# Interface mutations in a minibinder against a DUF5618 protein

The target is the DUF5618 domain-containing protein of *Candidatus* Nephrothrix sp. EaCA.

Target sequence: MDIKTITDNYLEAVRYMENAKDMLKNKARKVNGVYQDKKYVRMACAIAYLAALLATETYLACKGKPIPNRKDRRNNIDDYKRELAKADRKMLSHLHGVWNYLHCDGYYRGLAVAKGIQTGMECAECLINAIRPAGEEALVTKI

Starting binder sequence: NAEEKAFKGVDQIIRKAIQKVSAAGGDADDEDGGLSDKEIKKVASQVKKYLKKADKDTKEKLKDLIRAYAKYMPKRLRKLLLLVVKLN

Computed backbone of the complex, before any changes:
């Protein structure tokens, strides 16, 4: 995978994360550690989960272990977990956090507990930071 | 419908308890998180009523919701609610 594709995927993942954080900050209405507007929690968690998956795919491709392209369109989180377990157990731990806190708790169940959502967001950021290009600022045209 | 009302009811009871713990400066690592024994028993009793009233399919879905909340509860509330789940 070339550096331009890695950089593009990194910037896309960062944009998704900033949108998710903005939604939690400005629309989800946190009161005593619990978000009141579960619609925005679900949306933010879905977006952050997708960003984390994009980062994980990019990371694995950089390690020569790309996730297989599945034409049946099933998401197979087990393929991500299996390949990360071979490549990097630290990143696997972050993927487990993303799966549990953002996908299962936040998106699927609508559990609006802020501490759980923040834990998942931190895990996603760890995965995204793992694909940050060296000298990112110098490699990207700013607008 | 009755399933949606049961989910909202259990969700609200547990979220209110978690909010009270957070407002008191507690969290899930605490034994009681600033909740009294009376408050803990009241939460468990209210959740138990929903479980007993629910049909089989709704009951299993409510149990999953309670289990998912467990990691956010203080230890004493967690233990009591998981026991309620096991017994119902």
């Amino acid at each position: 995978m070339d550096i331009k594709t890695i950089t593009d995927n990194y910037l896309e993942a960062v944009r998704y994360m900033e949108n998710a954080k903005d939604m939690l900050k400005n629309k989800a209405r946190k009161v005593n550690g619990v978000y009141q507007d579960k619609k925005y929690v679900r949306m933010a968690c879905a977006i952050a989960y997708l960003a984390a998956l994009l980062a994980t795919e990019t990371y694995l491709a950089c390690k020569g272990k790309p996730i297989p392209n599945r034409k049946d369109r099933r998401n197979n989180i087990d393929d991500y977990k299996r390949e990360l377990a071979k490549a990097d157990r630290k990143m696997l731990s972050h993927l487990h956090g993303v799966w549990n806190y953002l996908h299962c708790d936040g998106y699927y169940r609508g559990l609006a507990v802020a501490k759980g959502i923040q834990t998942g967001m931190e895990c996603a950021e760890c995965l995204i930071n793992a694909i940050r290009p060296a000298g990112e600022e110098a490699l990207v045209t700013k607008i | 419908n009755a399933e949606e009302k049961a989910f909202k009811g259990v969700d609200q009871i547990i979220r209110k308890a978690i909010q009270k713990v957070s407002a008191a400066g507690g969290d899930a690592d605490d034994e009681d998180g600033g909740l009294s024994d009376k408050e803990i028993k009241k939460v468990a009793s209210q959740v138990k009523k929903y479980l007993k009233k629910a049909d089989k399919d709704t009951k299993e879905k409510l149990k999953d919701l309670i289990r998912a909340y467990a990691k956010y509860m203080p230890k004493r509330l967690r233990k009591l609610l998981l026991l309620v789940v096991k017994l119902n």

Nothing here has been assayed; all structures and effects on binding are computed predictions.

## Contacts of helix 1, the adjoining loop and helix 3

Each mutant is compared with the template, the best design so far, which is initially the starting binder. The first carries glutamate in place of Ser22, a helix 1 residue that only grazes target Asn32 and Gly33. The predicted verdict is that the mutation is inconsequential, and the template stands. Glu22 rests against target Asn32 and forms a salt bridge with target Lys115, while binder Tyr69 gains contact with target Val113. The cost of desolvating and ordering two flexible side chains may cancel the value of the ion pair.

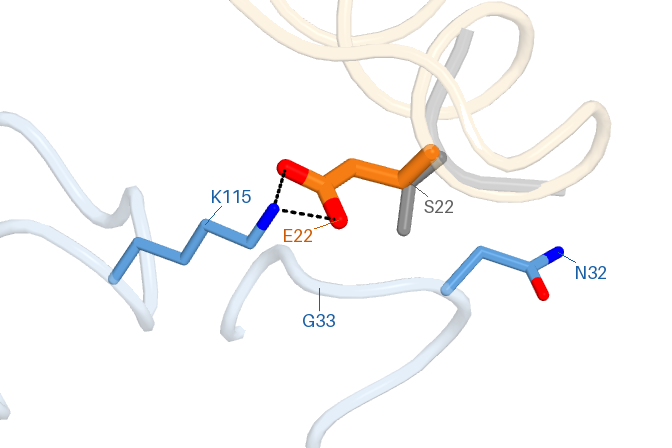
Glutamate (orange, new) in place of Ser22 (gray, old), with target Asn32, Gly33 and Lys115 in blue. Throughout, dashed lines are the polar contacts of just the one model drawn; some don't hold up in repeat predictions, and the text doesn't count them.

The next mutant has arginine in place of Lys71, which extends from helix 3 to lie against target Tyr101 and pair with target Asp105. Relative to the template, this mutation is predicted to strongly disfavor complex formation, so lysine stays. No reliable binding mode emerges. Because the charge is conserved, the likely problem is shape: the broad guanidinium group may not fit where a compact amine does.

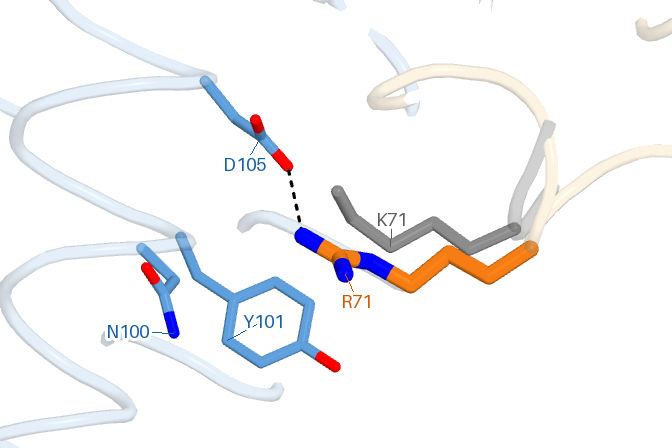
Arginine in place of Lys71, with target Asn100, Tyr101 and Asp105.

In the loop after helix 1, histidine in place of Asp27 alters a residue that forms a salt bridge with target Lys115. Once this mutation is made, the binder is expected to grip the target far more loosely than the template does, and it is set aside. The mutant cannot be placed on the target with confidence. The lost charge may contribute, but a bulky ring could also be hard to accommodate in this loop.

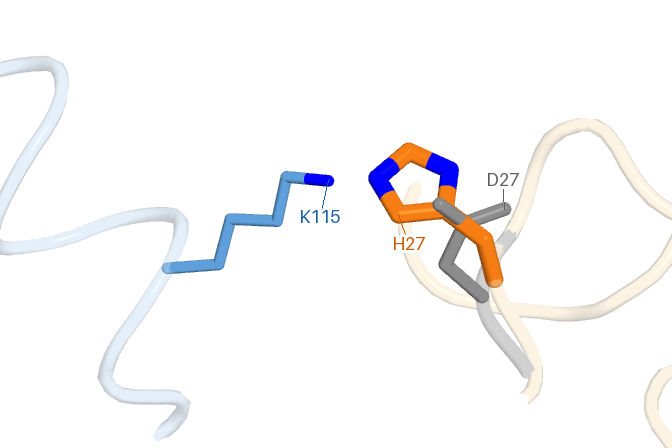
Histidine in place of Asp27, overlaid on the template's pose, with target Lys115.

Asparagine in place of Tyr72 changes a helix 3 residue that hydrogen-bonds to target Asp105 and lies against target Val113 and Gly116. The variant is computed to be severely detrimental, and tyrosine is retained. Its position on the target is uncertain. Asparagine can form hydrogen bonds, but it is probably too short to reach the same partner and has no ring to cover the nonpolar surface.

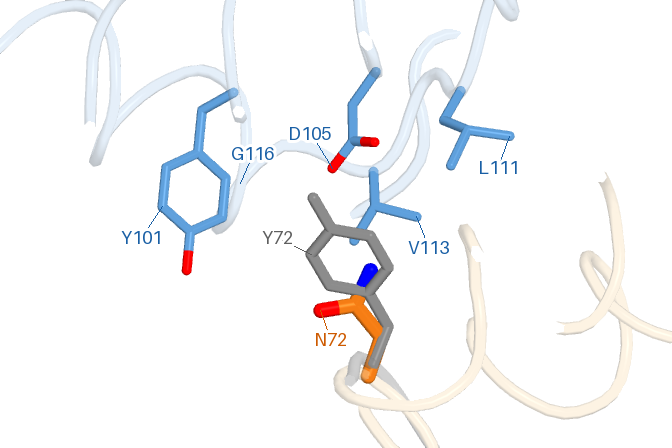
Asparagine in place of Tyr72, overlaid on the template's pose, with target Tyr101, Asp105, Leu111, Val113 and Gly116.

Valine in place of Ile18 shortens a helix 1 side chain that touches target Val113. Compared with the template, the mutation probably disfavors complex formation in the model, and it is not adopted. Val18 still touches target Val113, so the contacts alone do not explain the result. A side chain smaller by one carbon may fill the space less snugly.

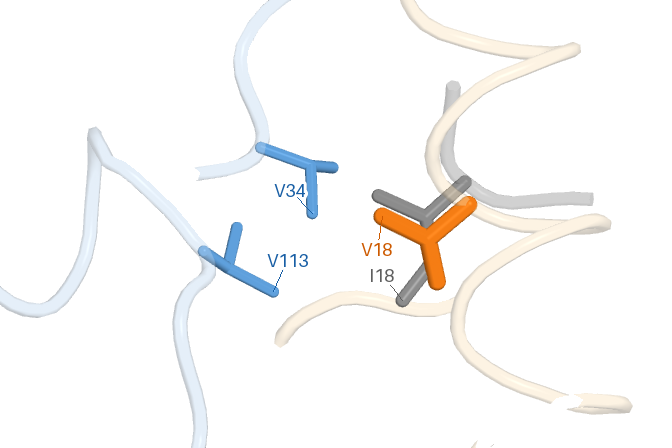
Valine in place of Ile18, with target Val34 and Val113.

On helix 3, valine in place of Ala68 enlarges a residue that sits against target Arg109. With this mutation, the binder is predicted to hold the target much more weakly than the template, which remains unchanged. No well-defined complex is obtained. A branched side chain plausibly crowds a spot where the two proteins approach closely, and valine also suits a helix less well than alanine.

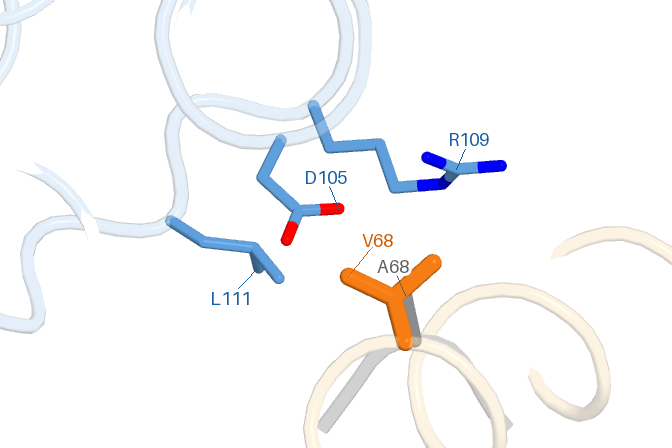
Valine in place of Ala68, overlaid on the template's pose, with target Asp105, Arg109 and Leu111.

## Around the target loops and target Lys115

Aspartate in place of Ser22 revisits the helix 1 position that lightly touches target Asn32 and Gly33. The predicted verdict is beneficial, and this mutant becomes the template. Asp22 settles against both residues and hydrogen-bonds to the backbone of target Gly33, while binder Tyr72 adds packing against target Asp105. Glutamate offers the same charge without a gain, which suggests that length matters: the shorter side chain holds its carboxylate close to the target loop.

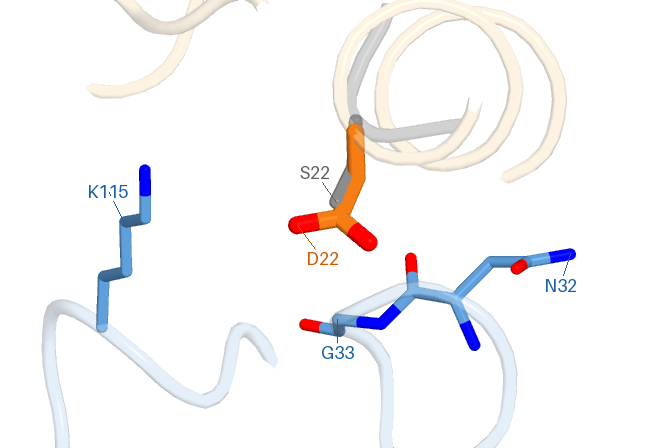
Aspartate in place of Ser22, with target Asn32, Gly33 and Lys115.

Tryptophan in place of Asp27 changes a loop residue that, in this template, only brushes target Lys115. Relative to the template, the mutation appears in the model to strongly disfavor association, and it is dropped. The bound arrangement is unresolved. Since the aspartate makes so little contact here, a lost salt bridge is an unlikely full explanation. As with histidine, the loop seems to tolerate a ring poorly.

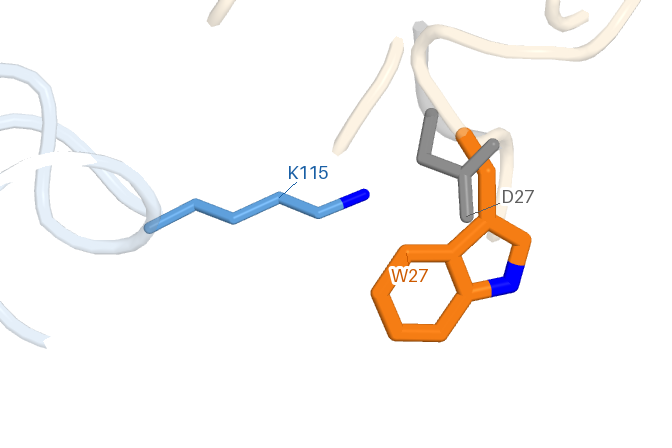
Tryptophan in place of Asp27, with target Lys115.

Arginine in place of Leu65 puts a long, charged side chain at a helix 3 position in marginal contact with target Leu111. Once it is introduced, the binder is expected to grip more tightly, and the mutation joins Asp22 in the template. Arg65 lies against target Leu111 and hydrogen-bonds to the backbone of target Arg109. Binder Arg15 also moves its hydrogen bond from the backbone of target Tyr35 to that of target Gly110. Arginine probably suits the site because its aliphatic stem supplies packing while its tip reaches a carbonyl, to which leucine cannot bond.

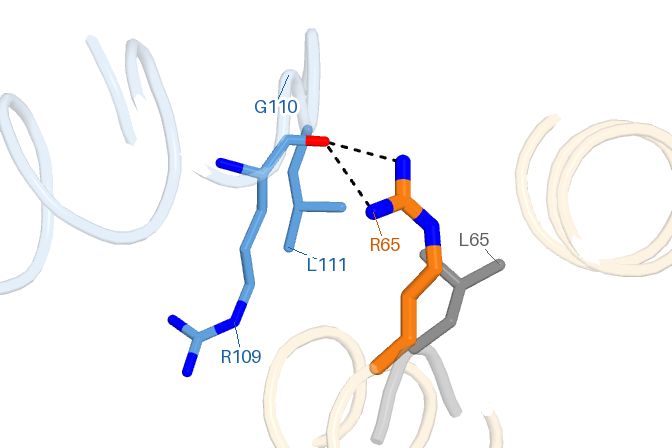
Arginine in place of Leu65, with target Arg109, Gly110 and Leu111.

## The middle of helix 1 and the binder loop

Leucine in place of Ile14 alters a helix 1 residue with no persistent target contact. The computed effect is inconsequential, and the template keeps isoleucine. Leu14 likewise makes no lasting contact, so this exchange of isomers probably leaves the binding surface much as it was.

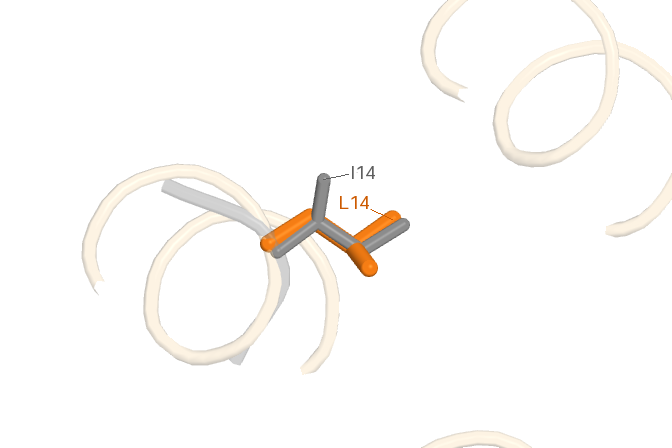
Leucine in place of Ile14, with no target residue near enough to show.

Phenylalanine in place of Ile14 brings an aromatic ring to the same noncontacting position. Relative to the template, it is predicted to leave complex formation essentially unaffected, and it is not carried forward. Phe14 does not engage the target, but other contacts shift. Binder Arg15 and Asp22 lose their hydrogen bonds to the target backbone, and binder Lys71 leaves target Tyr101 and approaches the like charge of target Arg109. These apparently unfavorable changes do not account for the neutral result.

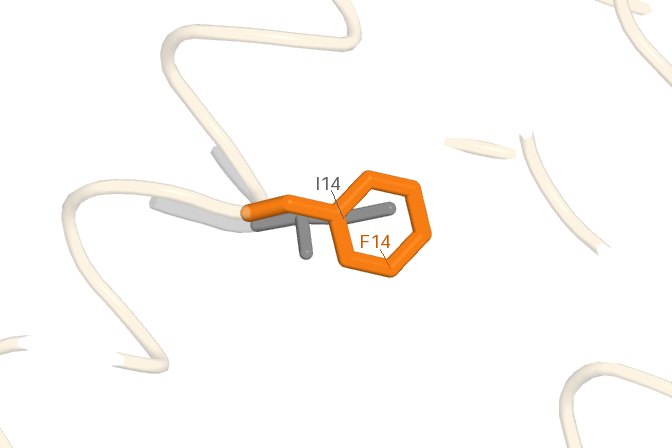
Phenylalanine in place of Ile14, with no target residue near enough to show.

A double mutant combines glutamate in place of Arg15 with serine in place of Asp27. In the template, Arg15 on helix 1 touches target Val34 and bonds to the backbone of target Gly110, while Asp27 pairs with target Lys115. With both mutations made, the binder is predicted to hold the target more tightly, and the pair enters the template. Glu15 keeps the contact with target Val34 and forms a salt bridge with target Lys38. Ser27 scarcely reaches target Lys115, which now hydrogen-bonds to the backbone of binder Gly26, and binder Asp22 loses its bond to target Gly33. Reversing the charge near a target lysine may help, as may a small residue that lets the loop backbone engage, but neither mutation is tested alone.

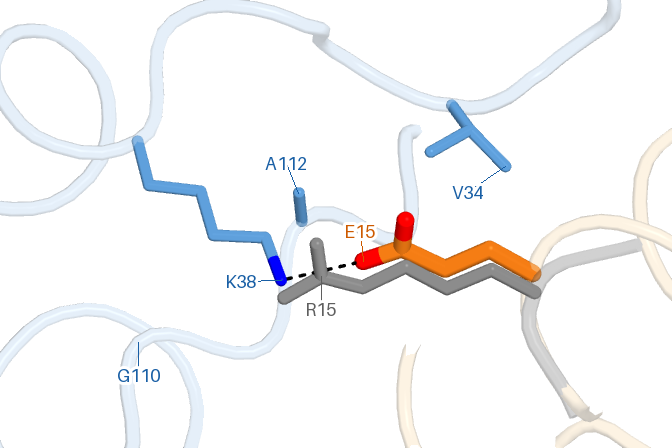
Glutamate in place of Arg15, with target Val34, Lys38, Gly110 and Ala112.

## The binding face of helix 3

Leucine in place of Tyr72 replaces a ring that now contacts target Tyr101, Asp105, Val113 and Gly116 and hydrogen-bonds to the aspartate. The predicted verdict is strongly detrimental, and the template is kept. No dependable structure of the complex results. Taken with the asparagine mutant, this suggests that neither polarity nor hydrophobicity alone suffices, and that the site prefers a broad ring tipped with a hydroxyl.

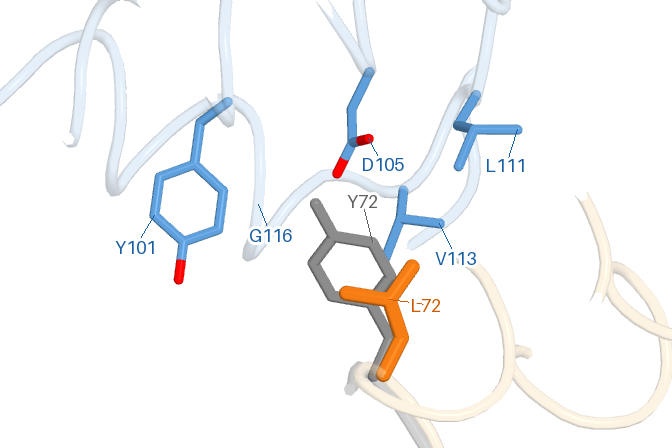
Leucine in place of Tyr72, overlaid on the template's pose, with target Tyr101, Asp105, Leu111, Val113 and Gly116.

Methionine in place of Tyr69 changes a residue that spans target Leu111 and Val113. Against the template, the mutation is computed to greatly disfavor complex formation, so tyrosine remains. Met69 still meets target Leu111 but no longer reaches target Val113. A rigid, flat ring probably covers this hydrophobic patch better than a narrow, flexible chain.

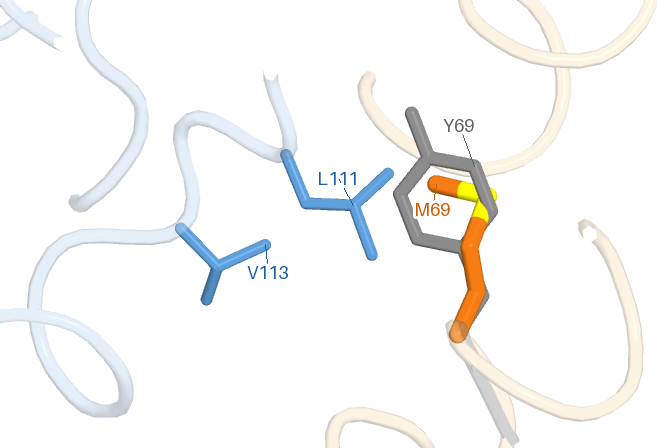
Methionine in place of Tyr69, with target Leu111 and Val113.

Tyrosine in place of Lys71 puts an aromatic residue where lysine touches target Tyr101 and pairs with target Asp105. Once this mutation is made, the expected grip is far looser, and the template is unchanged. The binder is modelled in a different pose, with Tyr71 against target Tyr49, Leu53, Arg73 and Arg74, and its backbone hydrogen-bonded to the last of these. The new contacts probably reflect loss of the original fit. Together with the arginine mutant, the result suggests that the position needs both a positive charge and a slender shape.

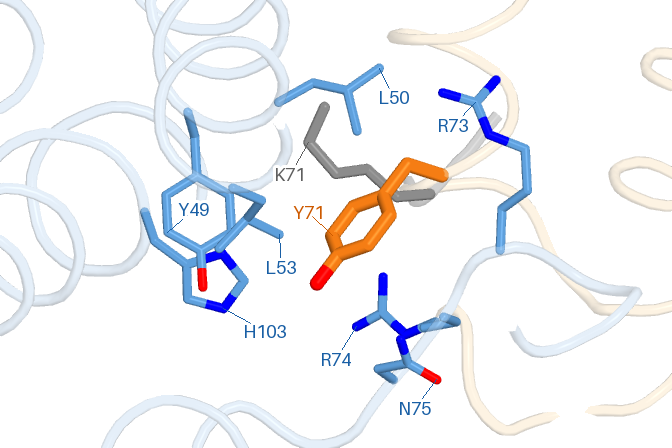
Tyrosine in place of Lys71, with the template overlaid on the new pose and target residues including Tyr49, Leu53, Arg73 and Arg74.

Glutamine in place of Arg65 alters a residue that bonds to the backbone of target Arg109, rests on target Leu111 and lies near the like charge of target Lys38. The variant is predicted to be highly detrimental, and arginine is retained. The mutant has no clearly defined placement on the target. Any relief of repulsion is apparently outweighed, perhaps because glutamine has neither the reach of arginine nor the nonpolar character of leucine.

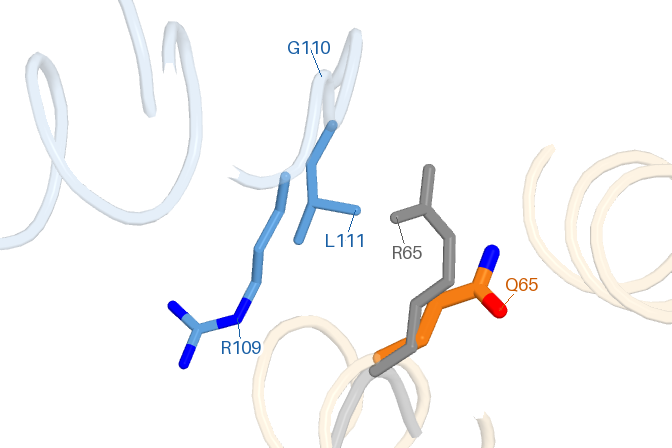
Glutamine in place of Arg65, overlaid on the template's pose, with target Arg109, Gly110 and Leu111.

## The interface as a whole

The best design of the series carries Glu15, Asp22, Ser27 and Arg65. It is predicted to bind far better than the starting binder, and its interface is modelled with confidence.

Final binder sequence: NAEEKAFKGVDQIIEKAIQKVDAAGGSADDEDGGLSDKEIKKVASQVKKYLKKADKDTKEKLKDRIRAYAKYMPKRLRKLLLLVVKLN

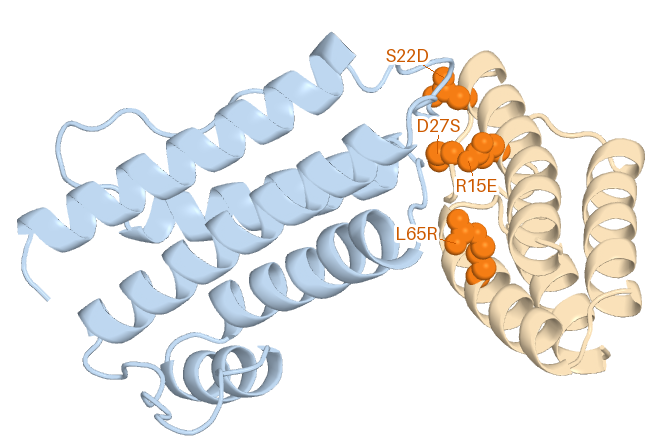
The final complex, with the target in pale blue, the binder in pale orange and the side chains that differ from the start as orange spheres.

The predictions favor a closely fitted helix 3 on the binder. Tyr69 covers target Leu111 and Val113, while Tyr72 combines ring packing with a hydrogen bond to target Asp105. Lys71 pairs with that same aspartate, and Arg65 reaches the backbone of target Arg109. A small Ala68 sits against this target arginine, which also forms a salt bridge with binder Asp64, a position not varied here.

On helix 1, the favored design presents the acidic Asp11 and Glu15 to target Lys38. Isoleucine is probably preferable to valine at position 18, against target Val34 and Val113, and Gln19 and a short Asp22 meet the target loop around Asn32. Binder Asp11 and Gln19 are supported only by their modelled contacts, and Glu15 is favored only as tested, together with a small Ser27 in the loop.

The predictions argue against rings at binder position 27, valine's added bulk at 68, glutamine at 65, nonaromatic replacements for Tyr69 or Tyr72, and exchanging Lys71 even for arginine. Overall, they favor tyrosines over the target's hydrophobic patch, surrounded by charged side chains whose length and shape match their partners.